Designing a nanobody against ExbD/TolR

The target is the TonB-dependent biopolymer transport protein ExbD/TolR from Alphaproteobacteria, possibly a single domain of it.

Target sequence: MFLTVKADHSLALGEDDVTMGGLASALAVATKGNRDERIFLRADKTVEYGALMGVMDRLRAAGYLRIALVNLQGEAEGSAAPAPDAPP

Starting nanobody, numbered sequentially along the chain: QVQLVESGGGSVQAGGSLRLSCAASGVISRVTIMGWFRQAPGKQREFVAAIVVRDGSTYYADSVKGRFTITRDNAKNTMYLQMDSLKPEDTAVYYCNAQEIGPHRPGADYWGQGTQVTVSS

Here is the predicted structure of the unmutated complex.
């Protein structure tokens, strides 16, 4: 099961857009209640590490402990993401 | 666009039962999942149960399996949570949730105001 964190921090479970608030119920439906299903977590390159860890913590709190971080390429269609982090 | 109104909360002794209701109104034709979440003081809101509107499939958090039953009445657009064998750890504010999930628009969810459930030992 793929969970994608988009550049605007919105979530997609497979091809369906979901909300953070509804993520646990959407996962329960998508995995058919199987807490042992592996979740492949990926994020747009502009998503900071802390935000990604926050999503991972939400998954663990919902009982999905088999989490694999996959290539963080997000939107790979050649569209430029917003500028990367700028130093202060 | 979707309004959710919870009822049925209250205080019971451990081992007791409560039935929560959630009446949905507004533009509900796009709602794909309804469910219950709960939040105890000082804790994050946690998933309790979900029902798929289209086919009636149900899913539960492990902490409530076998004790709670989610159902839905199509004619009344009302979802229920039957809570049996209640424990003090079930004490929380319970929230009704409705979700619109699909590939053509951002996901949307709607929440009720919450209803307090208190289980005393």
């Amino acid at each position: 099961m793929f969970l994608t964190v988009k550049a605007d921090h919105s979530l997609a479970l497979g091809e369906d857009d979901v909300t953070m608030g509804g993520l646990a119920s959407a996962l329960a439906v998508a995995t058919k209640g199987n807490r042992d299903e592996r979740i492949f977590l990926r994020a747009d390159k502009t998503v900071e590490y802390g935000a990604l860890m926050g999503v991972m913590d939400r998954l663990r709190a919902a009982g999905y402990l088999r989490i694999a971080l996959v290539n963080l390429q997000g939107e790979a269609e050649g569209s430029a993401a917003p500028a990367p982090d700028a130093p202060p | 666009q979707v309004q959710l109104v919870e009822s049925g909360g209250g205080s019971v002794q451990a081992g007791g039962s409560l039935r929560l209701s959630c009446a949905a109104s507004g533009v509900i034709s796009r709602v794909t999942i309804m469910g219950w979440f709960r939040q105890a003081p000082g804790k994050q809101r946690e998933f309790v149960a979900a029902i798929v509107v289209r086919d009636g499939s149900t899913y539960y958090a492990d902490s409530v399996k076998g004790r709670f039953t989610i159902t839905r009445d199509n004619a009344k657009n009302t979802m229920y949570l039957q809570m049996d064998s209640l424990k003090p750890e079930d004490t929380a504010v319970y929230y009704c949730n409705a979700q619109e999930i699909g590939p053509h628009r951002p996901g949307a969810d709607y929440w009720g105001q919450g209803t307090q459930v208190t289980v005393s030992s």

All structures and effects here are computed predictions, and none has been checked by experiment.

1. What does p.Tyr59Ile/p.Gly102Ala do to the starting nanobody? The predicted effect is strongly negative. Tyr59 in CDR2 lies against target Ala28, Val29, Lys32 and Gly33, while Gly102 in CDR3 forms a backbone hydrogen bond with target Asp17. The variant cannot be placed reliably. Isoleucine may be too small to replace the ring, but either edit could be responsible, and the start remains the working design.

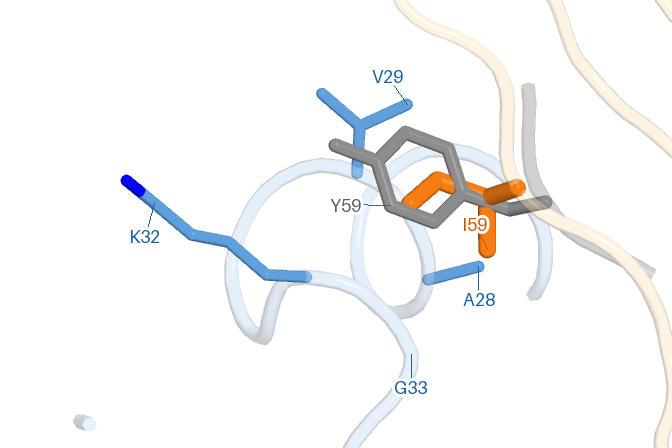
p.Tyr59Ile near target Ala28, Val29, Lys32 and Gly33, with the old side chain gray, the new one orange and target residues blue. In every panel, a dashed line is a polar contact in that particular model; only those that persist from model to model count as bonds in the text.

2. How does p.Asn97His/p.Ile101Lys fare? This CDR3 pair is predicted to be neutral and is not kept. Position 97 stays peripheral. Ile101 rests against target Asp16 and Val18, whereas lysine gives up Val18 and forms a salt bridge with Asp16. The binder's Gln99 also loses touch with target Gly22, so the charge pairing may just offset the lost packing.

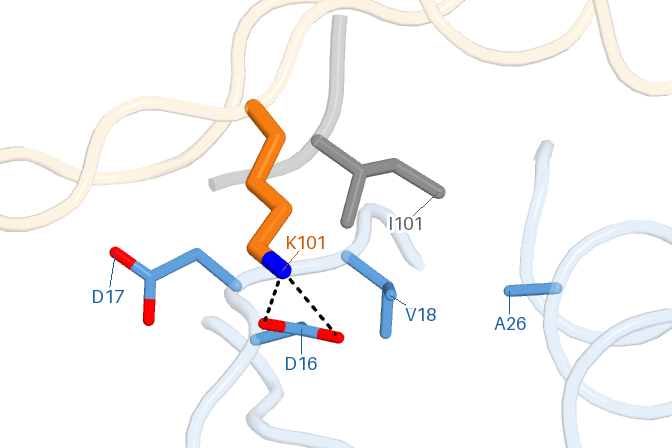
p.Ile101Lys with target Asp16, Asp17, Val18 and Ala26.

3. What follows from p.Tyr59His/p.Asp109Trp? The pair is predicted to be highly deleterious, leaving no dependable binding arrangement. Histidine shrinks the ring that covers the end of the target helix, and tryptophan replaces a CDR3 aspartate that hydrogen-bonds to target Thr19. Lost coverage or crowding could each explain it.

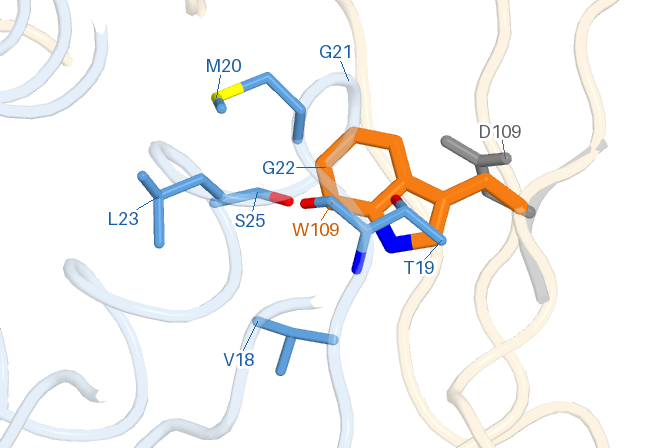
p.Asp109Trp, overlaid on the earlier design's pose, near target Thr19, Gly21 and Gly22.

4. What about p.Asn97Arg/p.Glu100Gln in CDR3? The predicted effect is sharply negative, and the complex becomes uncertain. Asn97 only brushes target Ser25, and Glu100 only brushes target Asp17, so lost contacts do not explain the result.

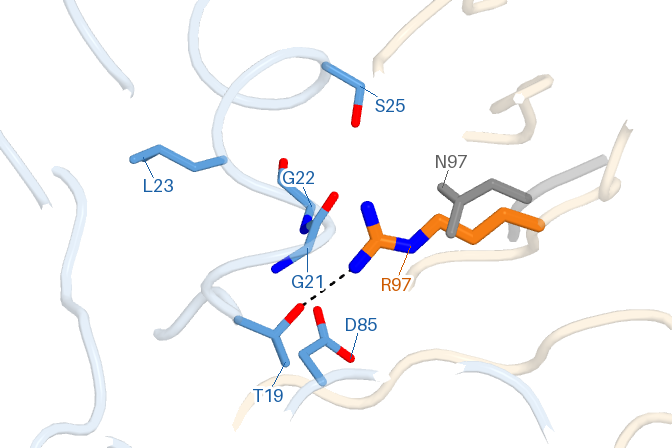
p.Asn97Arg near target Gly22, Leu23 and Ser25.

5. How does the interface respond to p.Ile101Glu? This edit is predicted to be severely deleterious, with no credible placement on the target. Glutamate removes the hydrophobic contact with target Val18 and brings negative charge toward target Asp16 and Asp17. Since lysine is tolerated here in round 2, repulsion is a likelier cause than polarity alone.

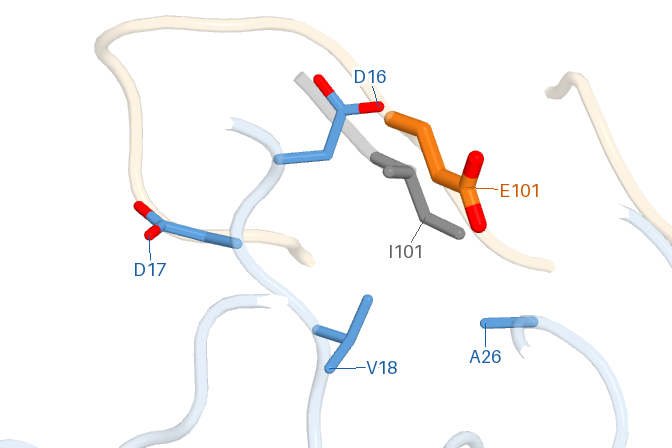
p.Ile101Glu beside target Asp16, Asp17 and Val18.

6. What happens with p.Gly102Ser/p.Gly107Ala? The predicted effect is positive, and this becomes the working design. Ser102 loses the backbone hydrogen bond to target Asp17, but Ala107 settles against target Asp17 and Val18, which glycine only skims. The added methyl plausibly fills a small gap, and replacing glycines may steady CDR3, though this round cannot separate the edits.

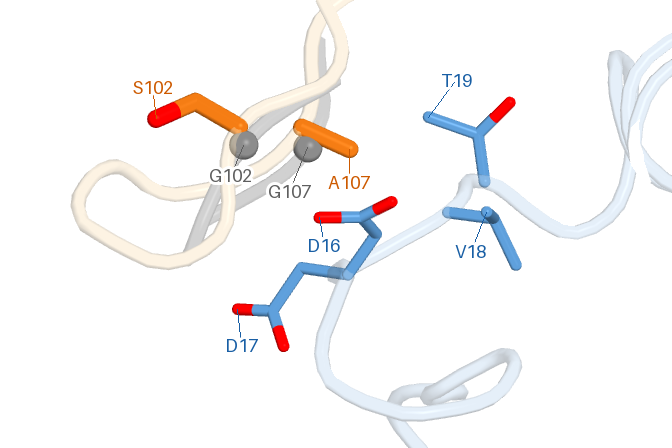
p.Gly102Ser/p.Gly107Ala along target Asp16, Asp17, Val18 and Thr19.

7. Where does p.Pro103Met/p.Asp109Arg lead? Its predicted effect is strongly negative, and no trustworthy complex emerges. Pro103 in CDR3 sits at the fringe, by target Glu15 and Asp16. Asp109 now hydrogen-bonds to both Thr19 and the Gly22 backbone of the target. Arginine is poorly suited to accepting such bonds, although methionine may share the blame.

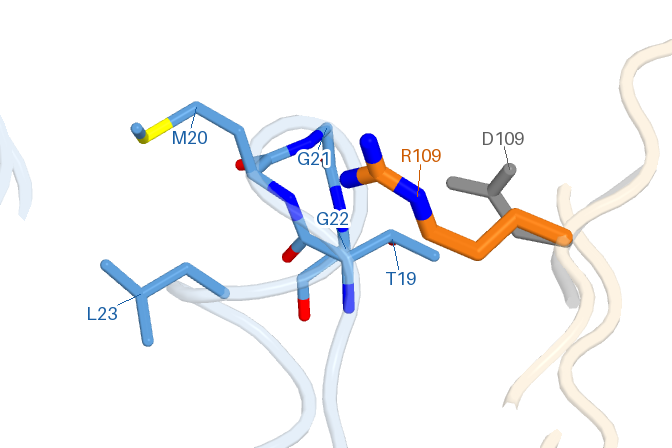
p.Asp109Arg, overlaid on the earlier design's pose, near target Thr19, Gly21 and Gly22.

8. What does p.Asp109Glu do alone? It is predicted to be neutral and is set aside. Glutamate retains the hydrogen bonds to target Thr19 and Gly22 and also reaches target Gly21. Preserving the carboxylate seems sufficient, with no evident gain from the extra length.

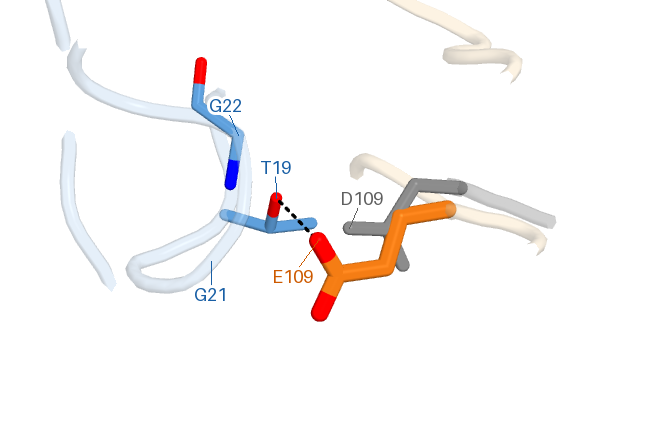
p.Asp109Glu with target Thr19, Gly21 and Gly22.

9. How does p.Ser102Arg/p.Pro103Tyr compare? The pair is predicted to be deleterious. Arg102 forms no salt bridge with target Asp16 or Asp17 and stays as loosely engaged as serine. Tyr103 leans on target Glu15, and the binder's Ile101 gains target Ala26. These added contacts do not account for the decline, which might reflect an altered loop shape.

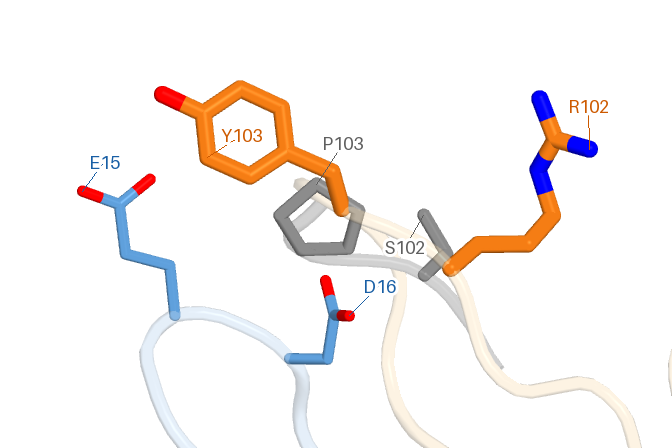
p.Ser102Arg/p.Pro103Tyr near target Glu15 and Asp16.

10. What comes of p.Gln99Glu in CDR3? The edit is predicted to be beneficial and joins the working design. The side chain keeps its contact with target Gly22 but switches its hydrogen bond from target Ser25 to Thr19, whose hydroxyl suits a carboxylate. The binder seems to seat more closely overall: Ile33 reaches target Ser25, Ile101 reaches target Ala26, and Ser102 restores the backbone bond to target Asp17.

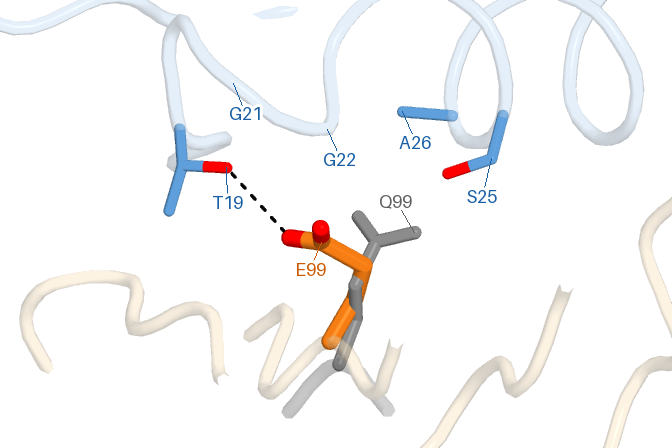
p.Gln99Glu among target Thr19, Gly22 and Ser25.

11. What is the effect of p.Ala50Asn in CDR2? It is predicted to be highly deleterious, and the binder's position becomes unreliable. Ala50 makes only slight contact with target Ser25 on the helix. A larger, polar side chain may lack room there, so even a minor contact can come with a size limit.

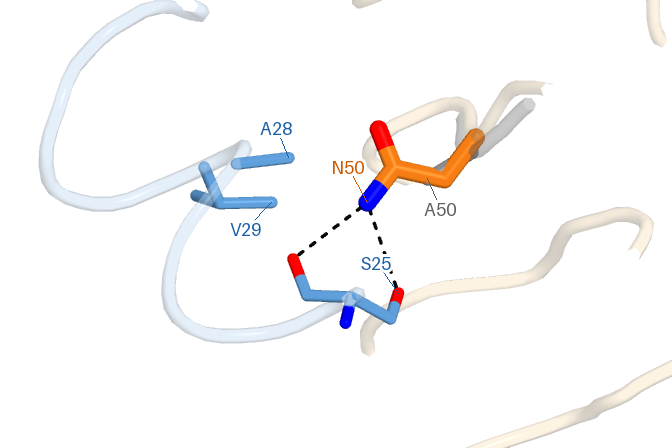
p.Ala50Asn facing target Ser25, Ala28 and Val29.

12. How does p.Ile33Leu/p.Pro103Tyr turn out? The predicted effect is negative. Leucine in CDR1 keeps isoleucine's contacts with target Ser25 and Val29, and Tyr103 again meets target Glu15. Tyrosine's presence in round 9 as well makes it a suspect, but leucine's different branching could also matter.

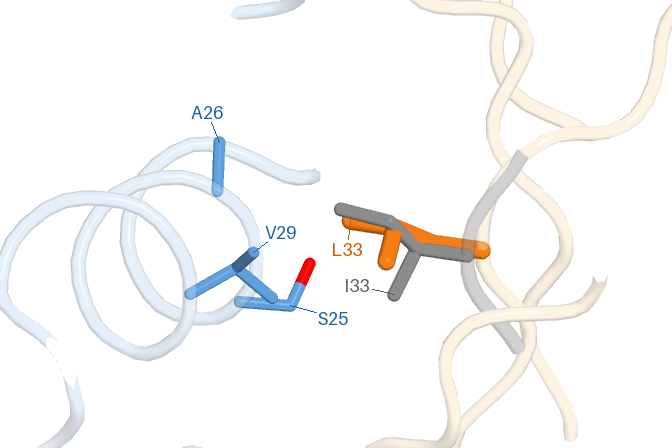
p.Ile33Leu beside target Ser25, Ala26 and Val29.

13. What does p.Pro103Ser/p.Asp109Glu bring? The pair is predicted to be beneficial, and both edits are carried forward. Ser103, like proline, just grazes target Glu15 and Asp16. Glu109 touches target Thr19 without aspartate's hydrogen bond, while the binder's Glu99 packs more closely against that threonine. Glu109 is neutral in round 8, so the gain may come from serine, the combination or the Glu99 acquired since.

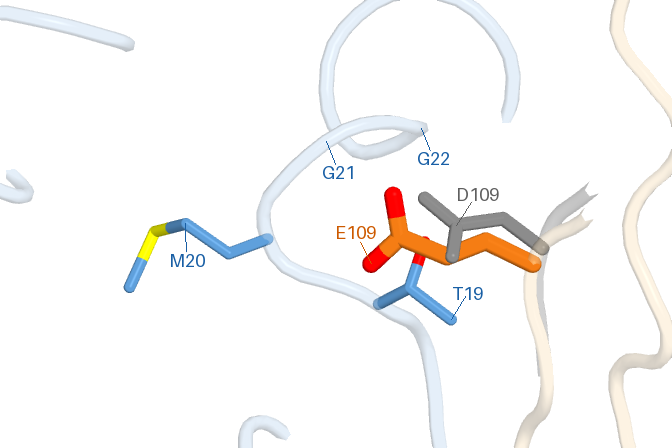
p.Asp109Glu near target Thr19, Gly21 and Gly22.

14. And p.Ile101Val/p.Ala107Ile? Here the predicted effect is strongly negative. Val101 keeps target Asp16 and Val18 but falls short of Ala26. Ile107 adds target Thr19 to alanine's contacts with Asp17 and Val18. Lost reach at 101, excess bulk at 107 or both may spoil the fit.

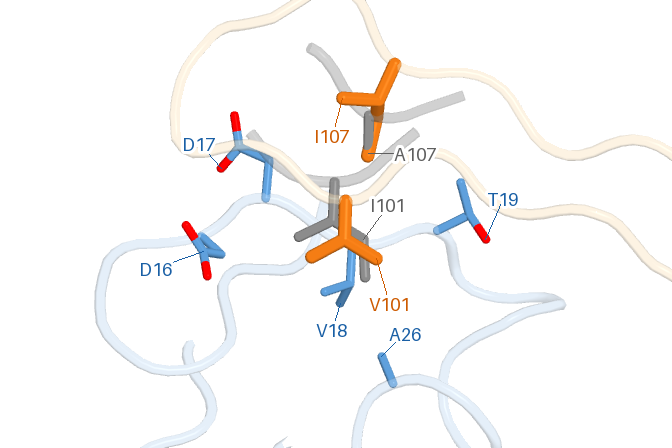
p.Ile101Val/p.Ala107Ile with target Asp16, Asp17, Val18, Thr19 and Ala26.

15. What results from p.Glu100Arg/p.Ala108Lys in CDR3? The pair is predicted to be neutral, so the working design stands. Neither residue at 100 engages the target consistently, and both residues at 108 only skim target Thr19. The new positive charges find no partners, probably because they face solvent.

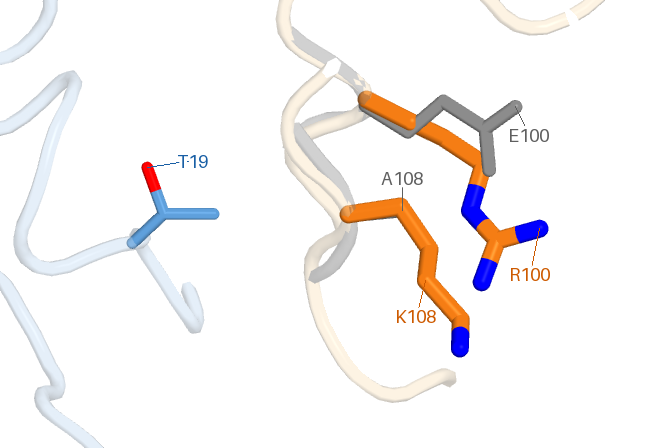
p.Glu100Arg/p.Ala108Lys with target Thr19.

16. How does p.Glu99Ser/p.Ala108Leu perform? It is predicted to be severely deleterious. Serine loses glutamate's hydrogen bond and packing with target Thr19 and only brushes target Gly22 and Ser25. The binder's Glu109 picks up hydrogen bonds to target Thr19 and Gly22, without rescuing the design. With Leu108 still peripheral, shortening residue 99 is the likelier cause.

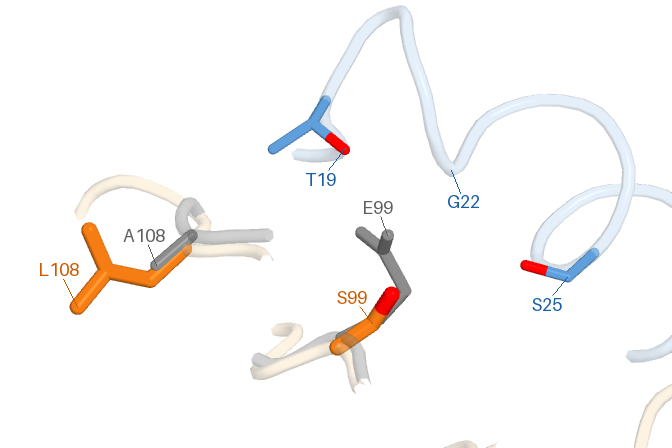
p.Glu99Ser/p.Ala108Leu near target Thr19, Gly22 and Ser25.

17. What does p.Asn97Asp/p.Ser103Leu change? The predicted effect is negative. Asp97 remains in faint contact with target Ser25, while Leu103 presses against target Glu15. As with tyrosine, a bulky group beside this acidic residue may be a poor match, though the new charge at 97 could contribute.

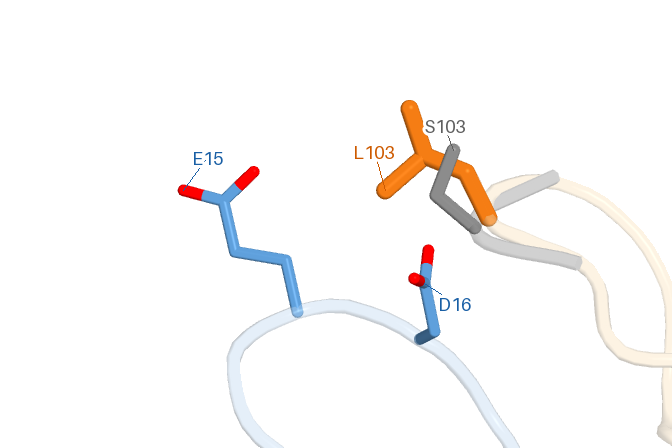
p.Ser103Leu beside target Glu15 and Asp16.

18. What happens when p.Ala107Gly restores the original residue? The reversal is predicted to be highly deleterious. Packing against target Asp17 and Val18 falls away, and the binder's Glu99 loses its packing with target Thr19. This isolates the value of alanine, whose methyl appears both to touch the target and to hold CDR3 in place.

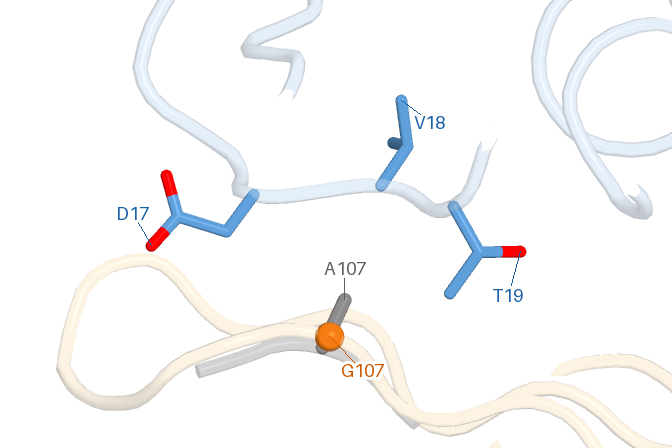
p.Ala107Gly near target Asp17, Val18 and Thr19.

19. What does p.Ser102Val do? It is predicted to be neutral and is not adopted. The backbone bond to target Asp17 disappears, and the binder's Ile33 loses target Ser25. Meanwhile, the binder's Ser103 gains a hydrogen bond to target Asp16, which may compensate.

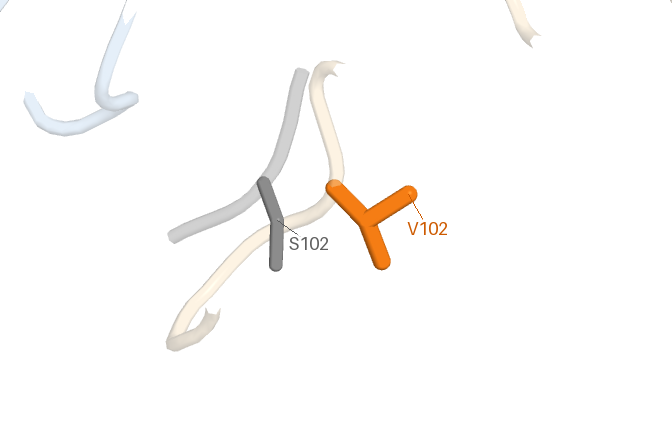
p.Ser102Val, with no target residue close enough to be drawn.

The best design is that of round 13, which carries p.Gln99Glu/p.Gly102Ser/p.Pro103Ser/p.Gly107Ala/p.Asp109Glu. Its predicted interface is confident and far better than that of the start.

Final nanobody: QVQLVESGGGSVQAGGSLRLSCAASGVISRVTIMGWFRQAPGKQREFVAAIVVRDGSTYYADSVKGRFTITRDNAKNTMYLQMDSLKPEDTAVYYCNAEEISSHRPAAEYWGQGTQVTVSS

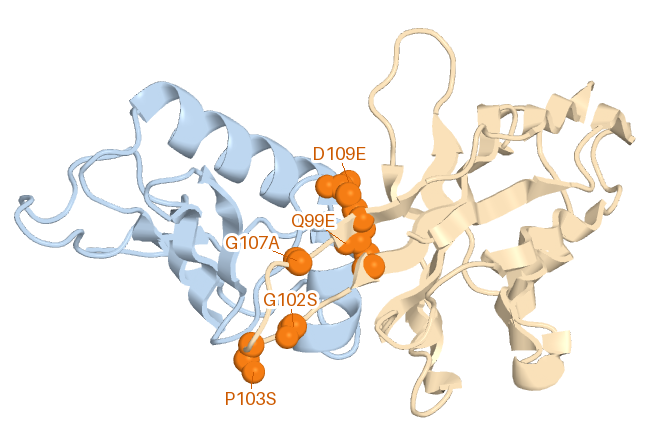
The final complex, with the target pale blue, the binder pale orange and side chains that differ from the start as orange spheres.

On the target helix, the predictions favor keeping the binder's hydrophobic and aromatic surface of Ile33, Phe37, Phe47, Val52 and Tyr59, with a small residue at 50. At the edges, framework Tyr60 and Asp62 engage target Arg35 through a backbone hydrogen bond and a salt bridge, and Trp111 covers target Gly21. Of these, only 33, 50 and 59 are probed here.

Along the target loop from Glu15 to Gly22, the predictions favor glutamate at binder position 99 and an acidic residue at 109, both beside Thr19. They also favor isoleucine at 101, reaching target Val18 and Ala26, alanine at 107, and a small residue such as serine at 103. Positions 100, 102 and 108 appear more permissive. The clearest things to avoid are glutamate at 101, glycine at 107 and asparagine at 50. Paired edits also argue, less firmly, against bulk at 103 or 107, arginine at 97, tryptophan or arginine at 109, and shortening residue 99 or replacing Tyr59.